Engineer: The target is a bacterial hydrogenase iron-sulfur subunit: MSGTFKPDVTAFCCRYAVYNFAEDPGGLAEAGFPEGVKVEQVSCSGRVDVVRLLKALEAGADGVYVVGCEEEKCHNVAGSQRAKKRAEYIKDVLLQLGMEPERIEMFFMSRGDEARFIEMAREMIGKVKALGPSPLRGK

The starting nanobody, numbered sequentially along its chain, is: QVQLQESGGGLVQAGGSLRLSCAASGSISDDTLVGWYRQAPGKQREFVAISWSYVTNYAGSVKGRFTISRDNAKNTVYLQMNSLEPEDTAVYYCNVVSEIGEYWGQGTQVTVSA

Here is the predicted structure of the unmutated complex.
Amino acid sequence: MSGTFKPDVTAFCCRYAVYNFAEDPGGLAEAGFPEGVKVEQVSCSGRVDVVRLLKALEAGADGVYVVGCEEEKCHNVAGSQRAKKRAEYIKDVLLQLGMEPERIEMFFMSRGDEARFIEMAREMIGKVKALGPSPLRGK
Amino acid sequence: QVQLQESGGGLVQAGGSLRLSCAASGSISDDTLVGWYRQAPGKQREFVAISWSYVTNYAGSVKGRFTISRDNAKNTVYLQMNSLEPEDTAVYYCNVVSEIGEYWGQGTQVTVSA
């Protein structure tokens, strides 16, 4: 295990899905939320466009992910579907750039499911640790 | 809305060179994703070149012969194509991802004769 690499991950989270627990970073850490994940709440995952995701990667994030509400329970089903397609498109872009497509992910959760929220972050941190630092760090 | 206009295509003999241009109606900066793709008759559109945040990559079939570049002051993306082969014959498309979306040009025909 690398003891010197500290992942830098940005998560764009639908506020409807992550409501009360995402506003308490200390409480999340006590519940097992990993270090290295910066949570940015958005009003809807469908508002996180391709450029916003690319800018997070360009700024040097080792990984980026989007959290939307589950499709059938989403107050904006089209928004969650658009976010999923944008993540898939960015995976293709990363591959063309010679970067790992796993540096972007789309996840879904039921509203208020803190355990799932922590699981996603741990999964993404694990992926990023296996990949190593983004080639865009320090640019 | 961003509009893209490609130019510079045409007929050229094998071994020749062409420079494609893609003029964008909106601003281009170093963090703007730009790319070139091509589609030969009866084939799927394929990746040619991409540039974003000083990262540049090429399809294996064109590496060493083609160079993507940009002039941000002119909002223009270029593809310099050297040592052209008949297999490079295709419609070439410019792709730009801006703050308001992903945009494609209408394409410019490149024909390389033996």
């Amino acid at each position: 295990m690398s003891g010197t690499f500290k992942p830098d991950v940005t998560a764009f989270c639908c506020r409807y899905a992550v409501y009360n627990f995402a506003e308490d970073p200390g409480g999340l850490a006590e519940a097992g939320f990993p270090e290295g994940v910066k949570v940015e709440q958005v009003s809807c995952s469908g508002r996180v466009d391709v450029v916003r995701l690319l800018k997070a990667l360009e700024a040097g994030a080792d990984g980026v992910y989007v959290v939307g509400c589950e499709e059938e329970k989403c107050h904006n089903v089209a928004g969650s579907q658009r976010a999923k397609k944008r993540a898939e498109y960015i995976k293709d872009v990363l591959l063309q750039l010679g970067m790992e497509p796993e540096r972007i992910e789309m996840f879904f959760m039921s509203r208020g499911d803190e355990a799932r929220f922590i699981e996603m972050a741990r999964e993404m941190i694990g992926k990023v640790k296996a990949l190593g630092p983004s080639p865009l760090r320090g640019k | 809305q961003v509009q893209l206009q490609e130019s510079g295509g045409g007929l050229v003999q094998a071994g020749g060179s062409l420079r494609l241009s893609c003029a964008a109606s909106g601003s281009i900066s170093d963090d703007t994703l730009v790319g070139w793709y091509r589609q030969a008759p009866g084939k799927q559109r394929e990746f040619v070149a991409i540039s974003w945040s000083y990262v540049t990559n090429y399809a294996g079939s064109v590496k060493g012969r083609f160079t993507i570049s940009r002039d941000n002051a002119k909002n223009t993306v270029y593809l310099q194509m050297n040592s052209l082969e008949p297999e490079d014959t295709a419609v070439y498309y410019c792709n730009v991802v801006s703050e308001i979306g992903e945009y494609w040009g209408q394409g410019t025909q490149v024909t390389v004769s033996a």

Analyst: The structures and binding effects, however plausible, are all computed rather than measured.

Engineer: What does Tyr54Phe do in the binder's CDR2, where the tyrosine has no steady contact with the target?

Analyst: Predicted affinity is essentially unchanged, so the template keeps tyrosine. Phenylalanine rests against target Lys139, but neither that contact nor the missing hydroxyl seems to matter much.

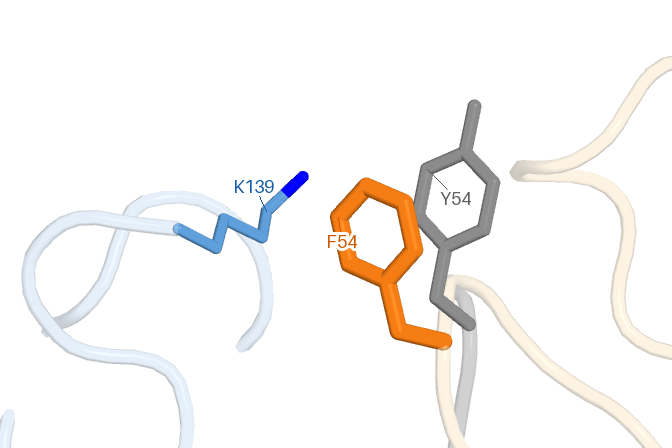
Tyr54Phe near target Lys139, with the old side chain in gray, the new one in orange and target residues in blue. In every panel, a dashed line is a polar contact in that particular model; the text goes by what most predictions agree on, which may be fewer bonds.

Engineer: Leu33 in CDR1 touches target Val93. What about Leu33Ile?

Analyst: The mutant underperforms badly in silico, and no reliable binding pose emerges. Isoleucine is just as large and similarly hydrophobic, but branches closer to the backbone, which suggests that shape matters here.

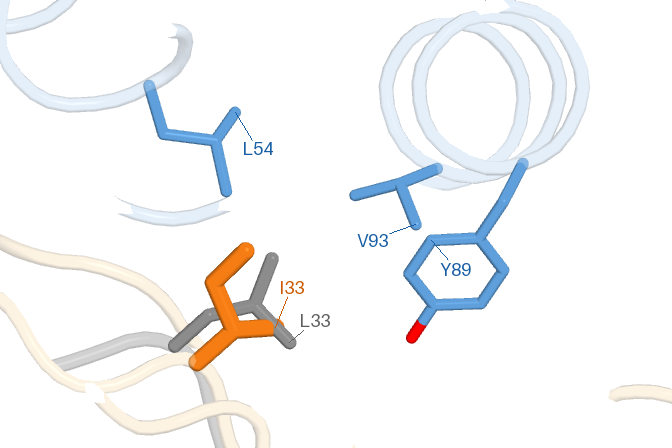
Leu33Ile with target Leu54, Tyr89 and Val93.

Engineer: Ile50 in CDR2 lies against target Gln96 and Leu97. How does Ile50Ala fare?

Analyst: It is a far poorer predicted binder and cannot be placed on the target with confidence. Alanine's methyl group probably leaves empty the space that isoleucine fills against the helix.

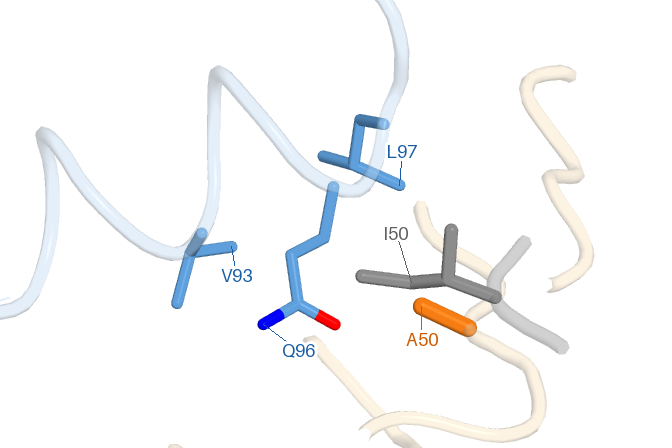
Ile50Ala with target Val93, Gln96 and Leu97.

Engineer: Trp52 in CDR2 covers target Leu54, Leu57, Glu58, Leu97 and Leu136. What happens with Trp52Lys?

Analyst: The predicted effect is strongly negative, and the binding geometry becomes uncertain. Lysine could in principle pair with target Glu58, but this patch is mostly leucine, and replacing a ring with a charge there is likely costly.

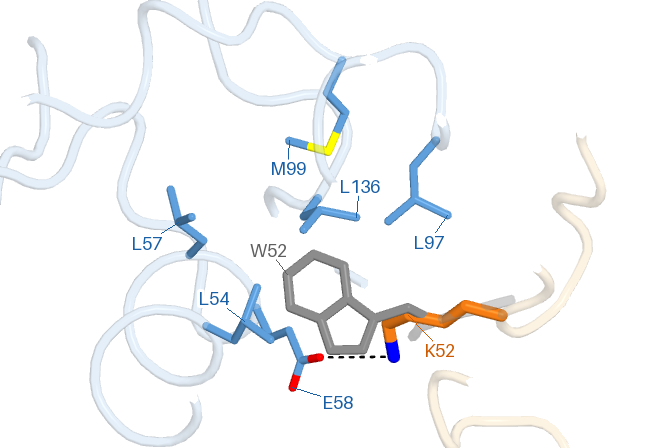
Trp52Lys among target Leu54, Leu57, Glu58, Leu97 and Leu136.

Engineer: And Ile50Val, at the binder's contact with target Gln96 and Leu97?

Analyst: Predicted affinity is much lower, with no dependable pose. Valine keeps the branching and hydrophobic character while losing just one carbon, so the contact appears to need isoleucine's full reach.

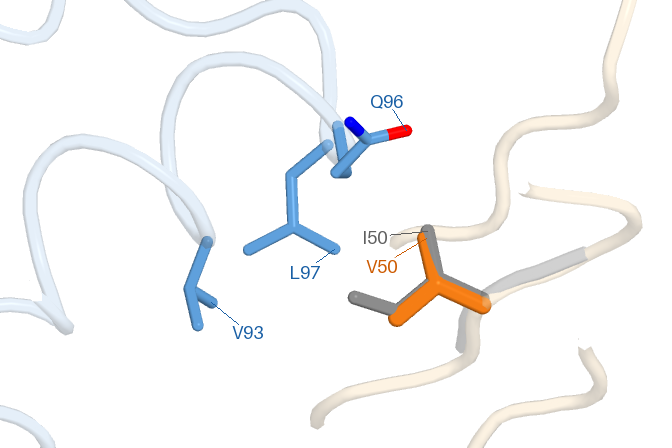
Ile50Val beside target Val93, Gln96 and Leu97.

Engineer: Asn57 in CDR2 hydrogen-bonds to the backbone of target Gln96 and touches the adjacent Leu97. What does Asn57Tyr do?

Analyst: It is predicted to destabilize the complex severely, leaving the new contacts unclear. A long, rigid tyrosine probably cannot reproduce the backbone hydrogen bond of a compact amide.

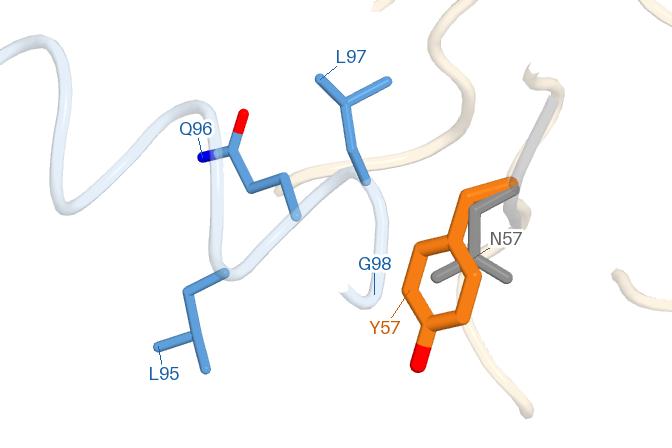
Asn57Tyr laid onto the template's pose, with target Gln96, Leu97 and Gly98.

Engineer: How about Trp52Asp, where the binder's tryptophan meets the target's leucine patch and Glu58?

Analyst: This mutant is a much poorer predicted binder, without a trustworthy pose. Aspartate offers the leucines little nonpolar surface, and its charge may also repel target Glu58.

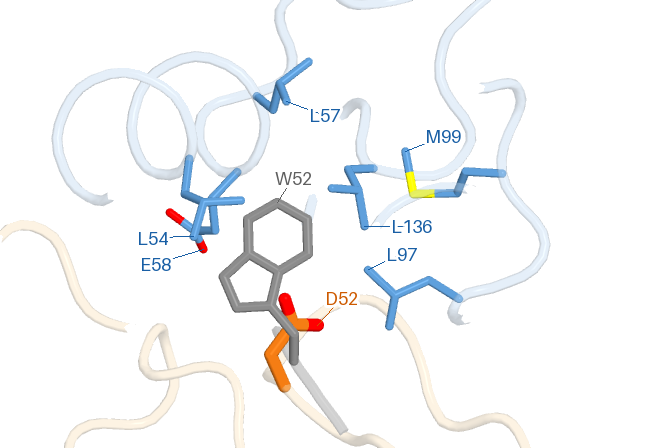
Trp52Asp overlaid on the template's pose, with target Leu54, Leu57, Glu58 and Leu97.

Engineer: Ile50Phe puts a ring where the binder's isoleucine meets target Gln96 and Leu97. What is the result?

Analyst: It underperforms by a wide margin in silico and finds no convincing placement. Since smaller side chains also do poorly, this looks like a closely fitted site that a broad ring would crowd.

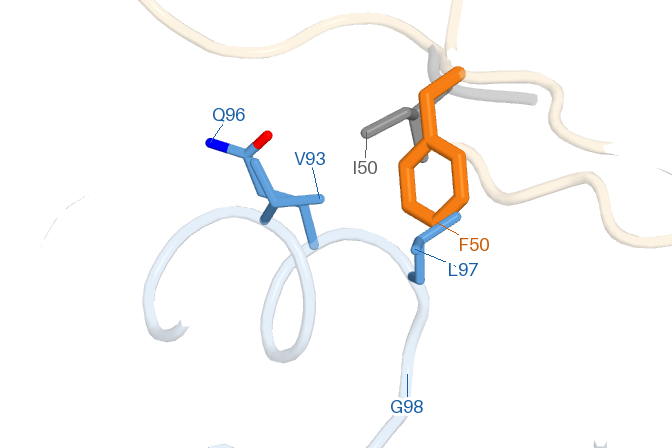
Ile50Phe superimposed on the template's pose, with target Val93, Gln96 and Leu97.

Engineer: What of Leu33Val, at the CDR1 contact with target Val93?

Analyst: Predicted affinity is lower, so the starting sequence remains the template. Valine touches target Leu54 and Val93, but binder Glu99 loses its salt bridge to target Lys55. The shorter side chain may shift how the loops sit. The contacts do not explain why it costs less than isoleucine.

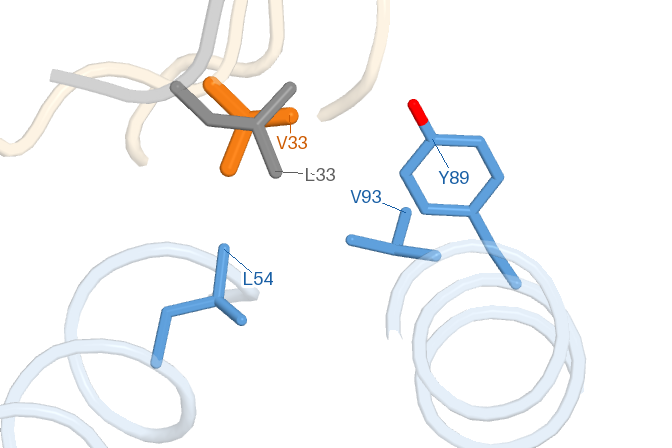
Leu33Val beside target Leu54, Tyr89 and Val93.

Engineer: Glu102 in CDR3 leans on target Tyr89 and hydrogen-bonds to it. What does Glu102His do?

Analyst: It outperforms the template in silico and is carried forward. Histidine keeps both interactions with target Tyr89. Elsewhere, binder Val97 gains contact with target Leu54, while binder Glu99 loses contact with target Val51. A largely neutral ring may suit the tyrosine better than a carboxylate, which is costly to pull out of water.

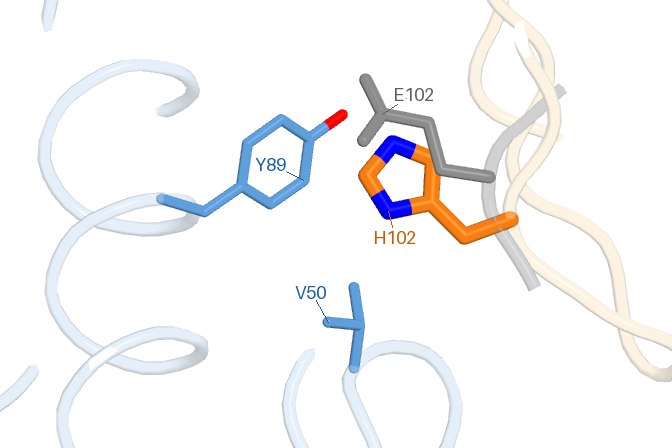
Glu102His with target Val50 and Tyr89.

Engineer: In this new template, Asp31 of CDR1 sits near target Glu58, which is also negative. What about Asp31Glu?

Analyst: The predicted effect is neutral, and aspartate stays. The longer glutamate makes contact with target Glu58, but the like charges remain close, so presumably little changes overall.

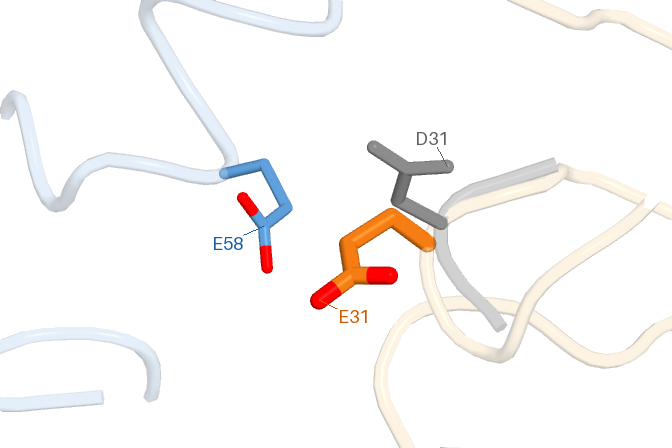
Asp31Glu beside target Glu58.

Engineer: How does Trp52Phe fare, given the binder tryptophan's contacts with target Leu54, Leu57, Glu58, Leu97 and Leu136?

Analyst: It is predicted to stabilize the complex, and joins Glu102His in the template. Phenylalanine sits against target Leu54, Lys55 and Leu97. Binder Asp31 now forms a salt bridge with target Lys55, and binder Leu33 reaches target Leu97. In exchange, binder Asn95 loses a hydrogen bond to target Tyr89, and binder Val97 leaves target Leu54. The smaller ring plausibly preserves hydrophobic packing while letting CDR1 settle closer.

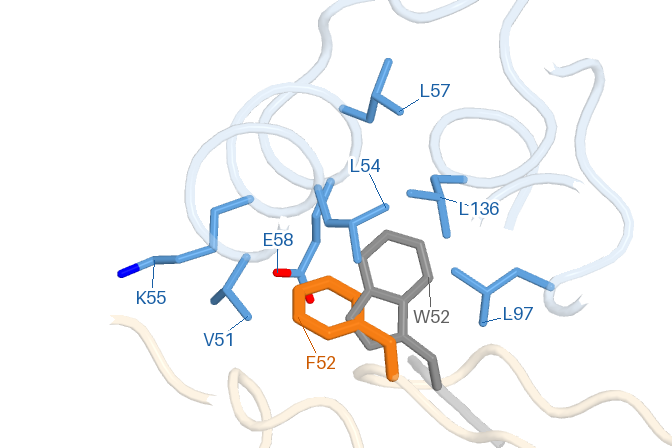
Trp52Phe among target Leu54, Lys55, Leu57, Glu58, Leu97 and Leu136.

Engineer: On that template, what does Ile50Lys do at the CDR2 contact with target Gln96 and Leu97?

Analyst: Predicted affinity is far lower, and the arrangement of the complex is unresolved. Lysine lacks isoleucine's branched shape and probably brings a charge into a snug, mostly nonpolar contact.

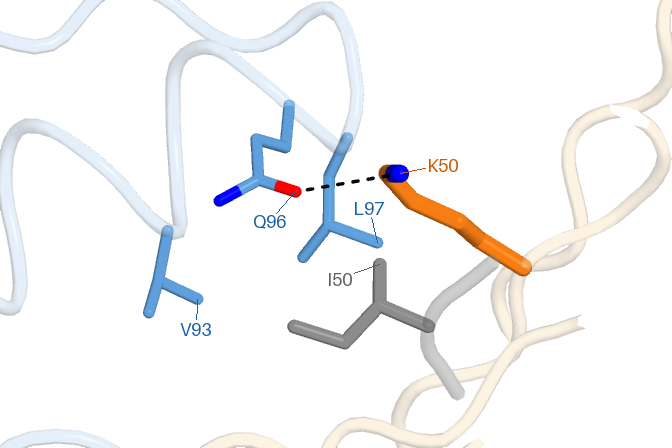
Ile50Lys near target Val93, Gln96 and Leu97.

Engineer: Binder Leu33 now touches target Leu54, Val93 and Leu97. What happens with Leu33Pro?

Analyst: The predicted effect is sharply negative. Proline still meets target Leu54 and Val93, but not Leu97. Binder Tyr37 loses its packing against target Gln96, and binder Val97 and Glu99 both leave target Val51. Binder Phe52 gains target Leu57, while binder Asp31 touches target Glu58 and binder Asp30 approaches that same negative charge. Such scattered changes suggest that proline's constrained backbone reseats the nanobody.

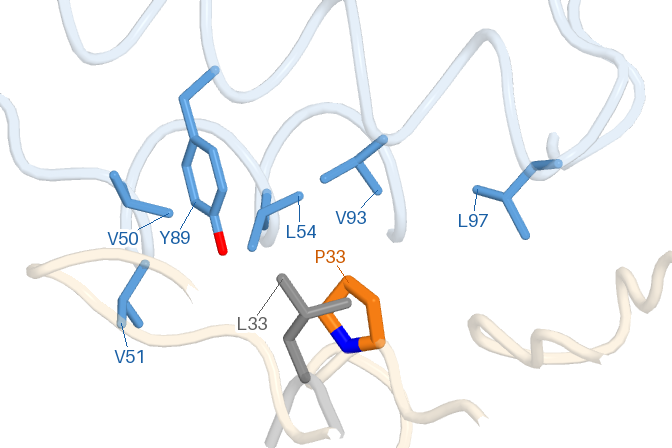
Leu33Pro with target Val51, Leu54, Val93 and Leu97.

Engineer: And Leu33Arg, replacing the same CDR1 leucine against target Leu54, Val93 and Leu97?

Analyst: The mutant underperforms heavily in silico, with no pose firm enough to interpret. Its bulky, charged guanidinium group is probably hard to accommodate among those hydrophobic side chains.

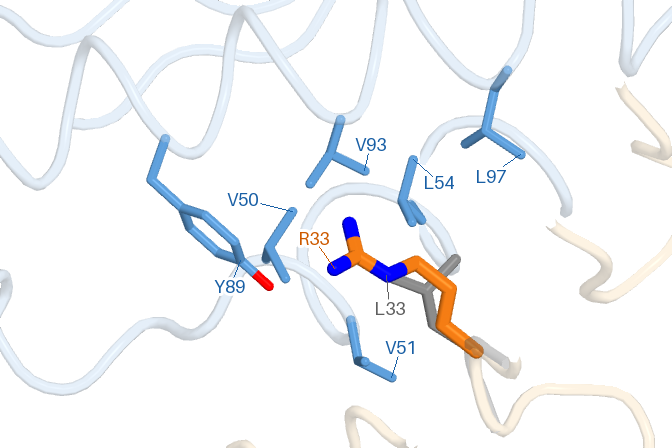
Leu33Arg laid onto the template's pose, with target Leu54, Tyr89, Val93 and Leu97.

Engineer: In the current template, binder Tyr54 touches target Leu136 and Lys139 and hydrogen-bonds to that leucine's backbone. What does Tyr54Glu do?

Analyst: Predicted affinity stays about level, and tyrosine is retained. Glutamate gives up those interactions and only grazes target Lys139. The tyrosine's contacts with the target's tail therefore seem to contribute little, despite including a hydrogen bond.

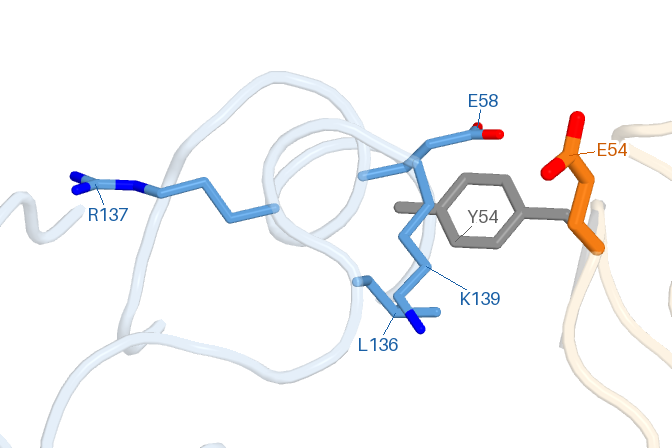
Tyr54Glu with target Leu136, Arg137 and Lys139.

Engineer: How about Leu33Lys, where the binder's leucine meets target Leu54, Val93 and Leu97?

Analyst: It is a poorer predicted binder. Lysine keeps contact with target Val93 and hydrogen-bonds to target Tyr89, but loses the leucines. Binder Asp31 trades its salt bridge with target Lys55 for contact with target Glu58, and binder Val97 moves from target Val51 to Leu54. Finding a polar partner may make lysine less costly than arginine, without replacing leucine's packing.

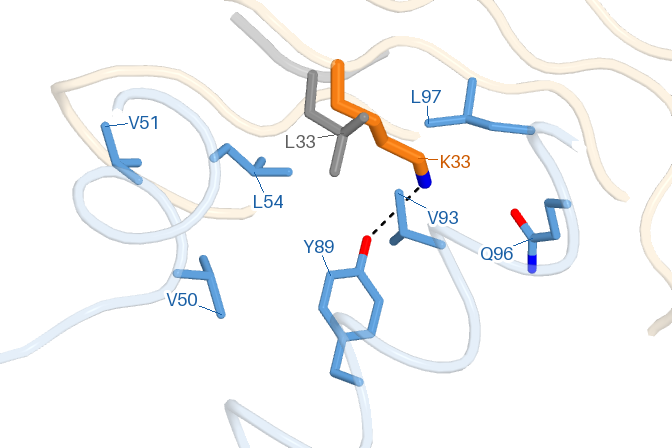
Leu33Lys among target Leu54, Tyr89, Val93 and Leu97.

Engineer: Ser53 in CDR2 hydrogen-bonds to target Glu58. What is the effect of Ser53Pro?

Analyst: It is predicted to destabilize the complex, so serine stays. Proline cannot donate a hydrogen bond and only brushes target Glu58. Binder Tyr54 loses its hold on target Leu136 and binder Leu33 leaves target Val93, although binder His102 gains contact with target Asp49. Both the missing serine bond and a stiffer loop may contribute.

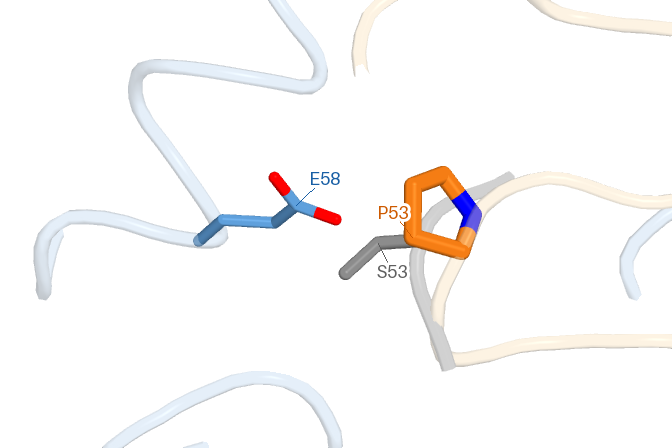
Ser53Pro beside target Glu58.

Engineer: Which design is best overall?

Analyst: Trp52Phe+Glu102His, a far better predicted binder than the starting nanobody, with a confidently modelled interface: QVQLQESGGGLVQAGGSLRLSCAASGSISDDTLVGWYRQAPGKQREFVAISFSYVTNYAGSVKGRFTISRDNAKNTVYLQMNSLEPEDTAVYYCNVVSEIGHYWGQGTQVTVSA

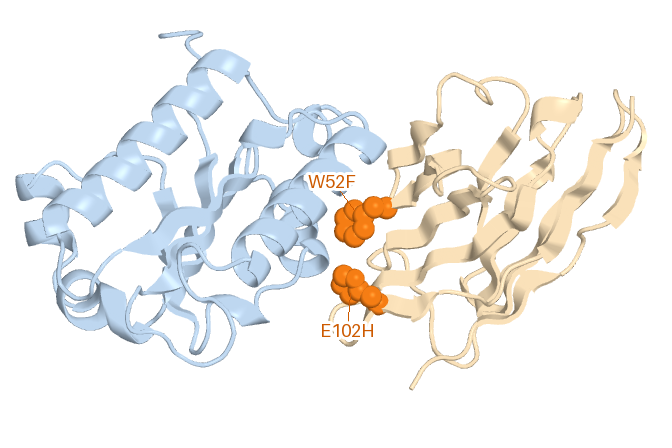
The whole final complex, with the target in pale blue, the binder in pale orange and the side chains of Trp52Phe+Glu102His as orange spheres.

Engineer: What does this target want from a binder?

Analyst: The predictions favor closely fitted hydrophobic side chains against the helical surface formed by target Leu54, Val93 and Leu97. On the binder, that means leucine at 33, isoleucine at 50 and an aromatic ring at 52, with phenylalanine preferred to tryptophan. Against target Tyr89, histidine is favored over glutamate at binder position 102.

Around this core, the favored design keeps small hydrogen-bond donors: binder Ser53 for target Glu58, and binder Asn57 for the backbone of target Gln96. Framework Tyr37 and Phe47 also meet that glutamine, and binder Asp31 and Glu99 form salt bridges with target Lys55, though no mutant isolates the value of these contacts. Binder position 54 tolerates phenylalanine or glutamate.

The predictions argue against charges at binder positions 33, 50 and 52, proline at 33 or 53, and a bulky tyrosine at 57. Even conservative mutations at 33 and 50 lower predicted affinity, so shape appears to matter there as well as hydrophobicity.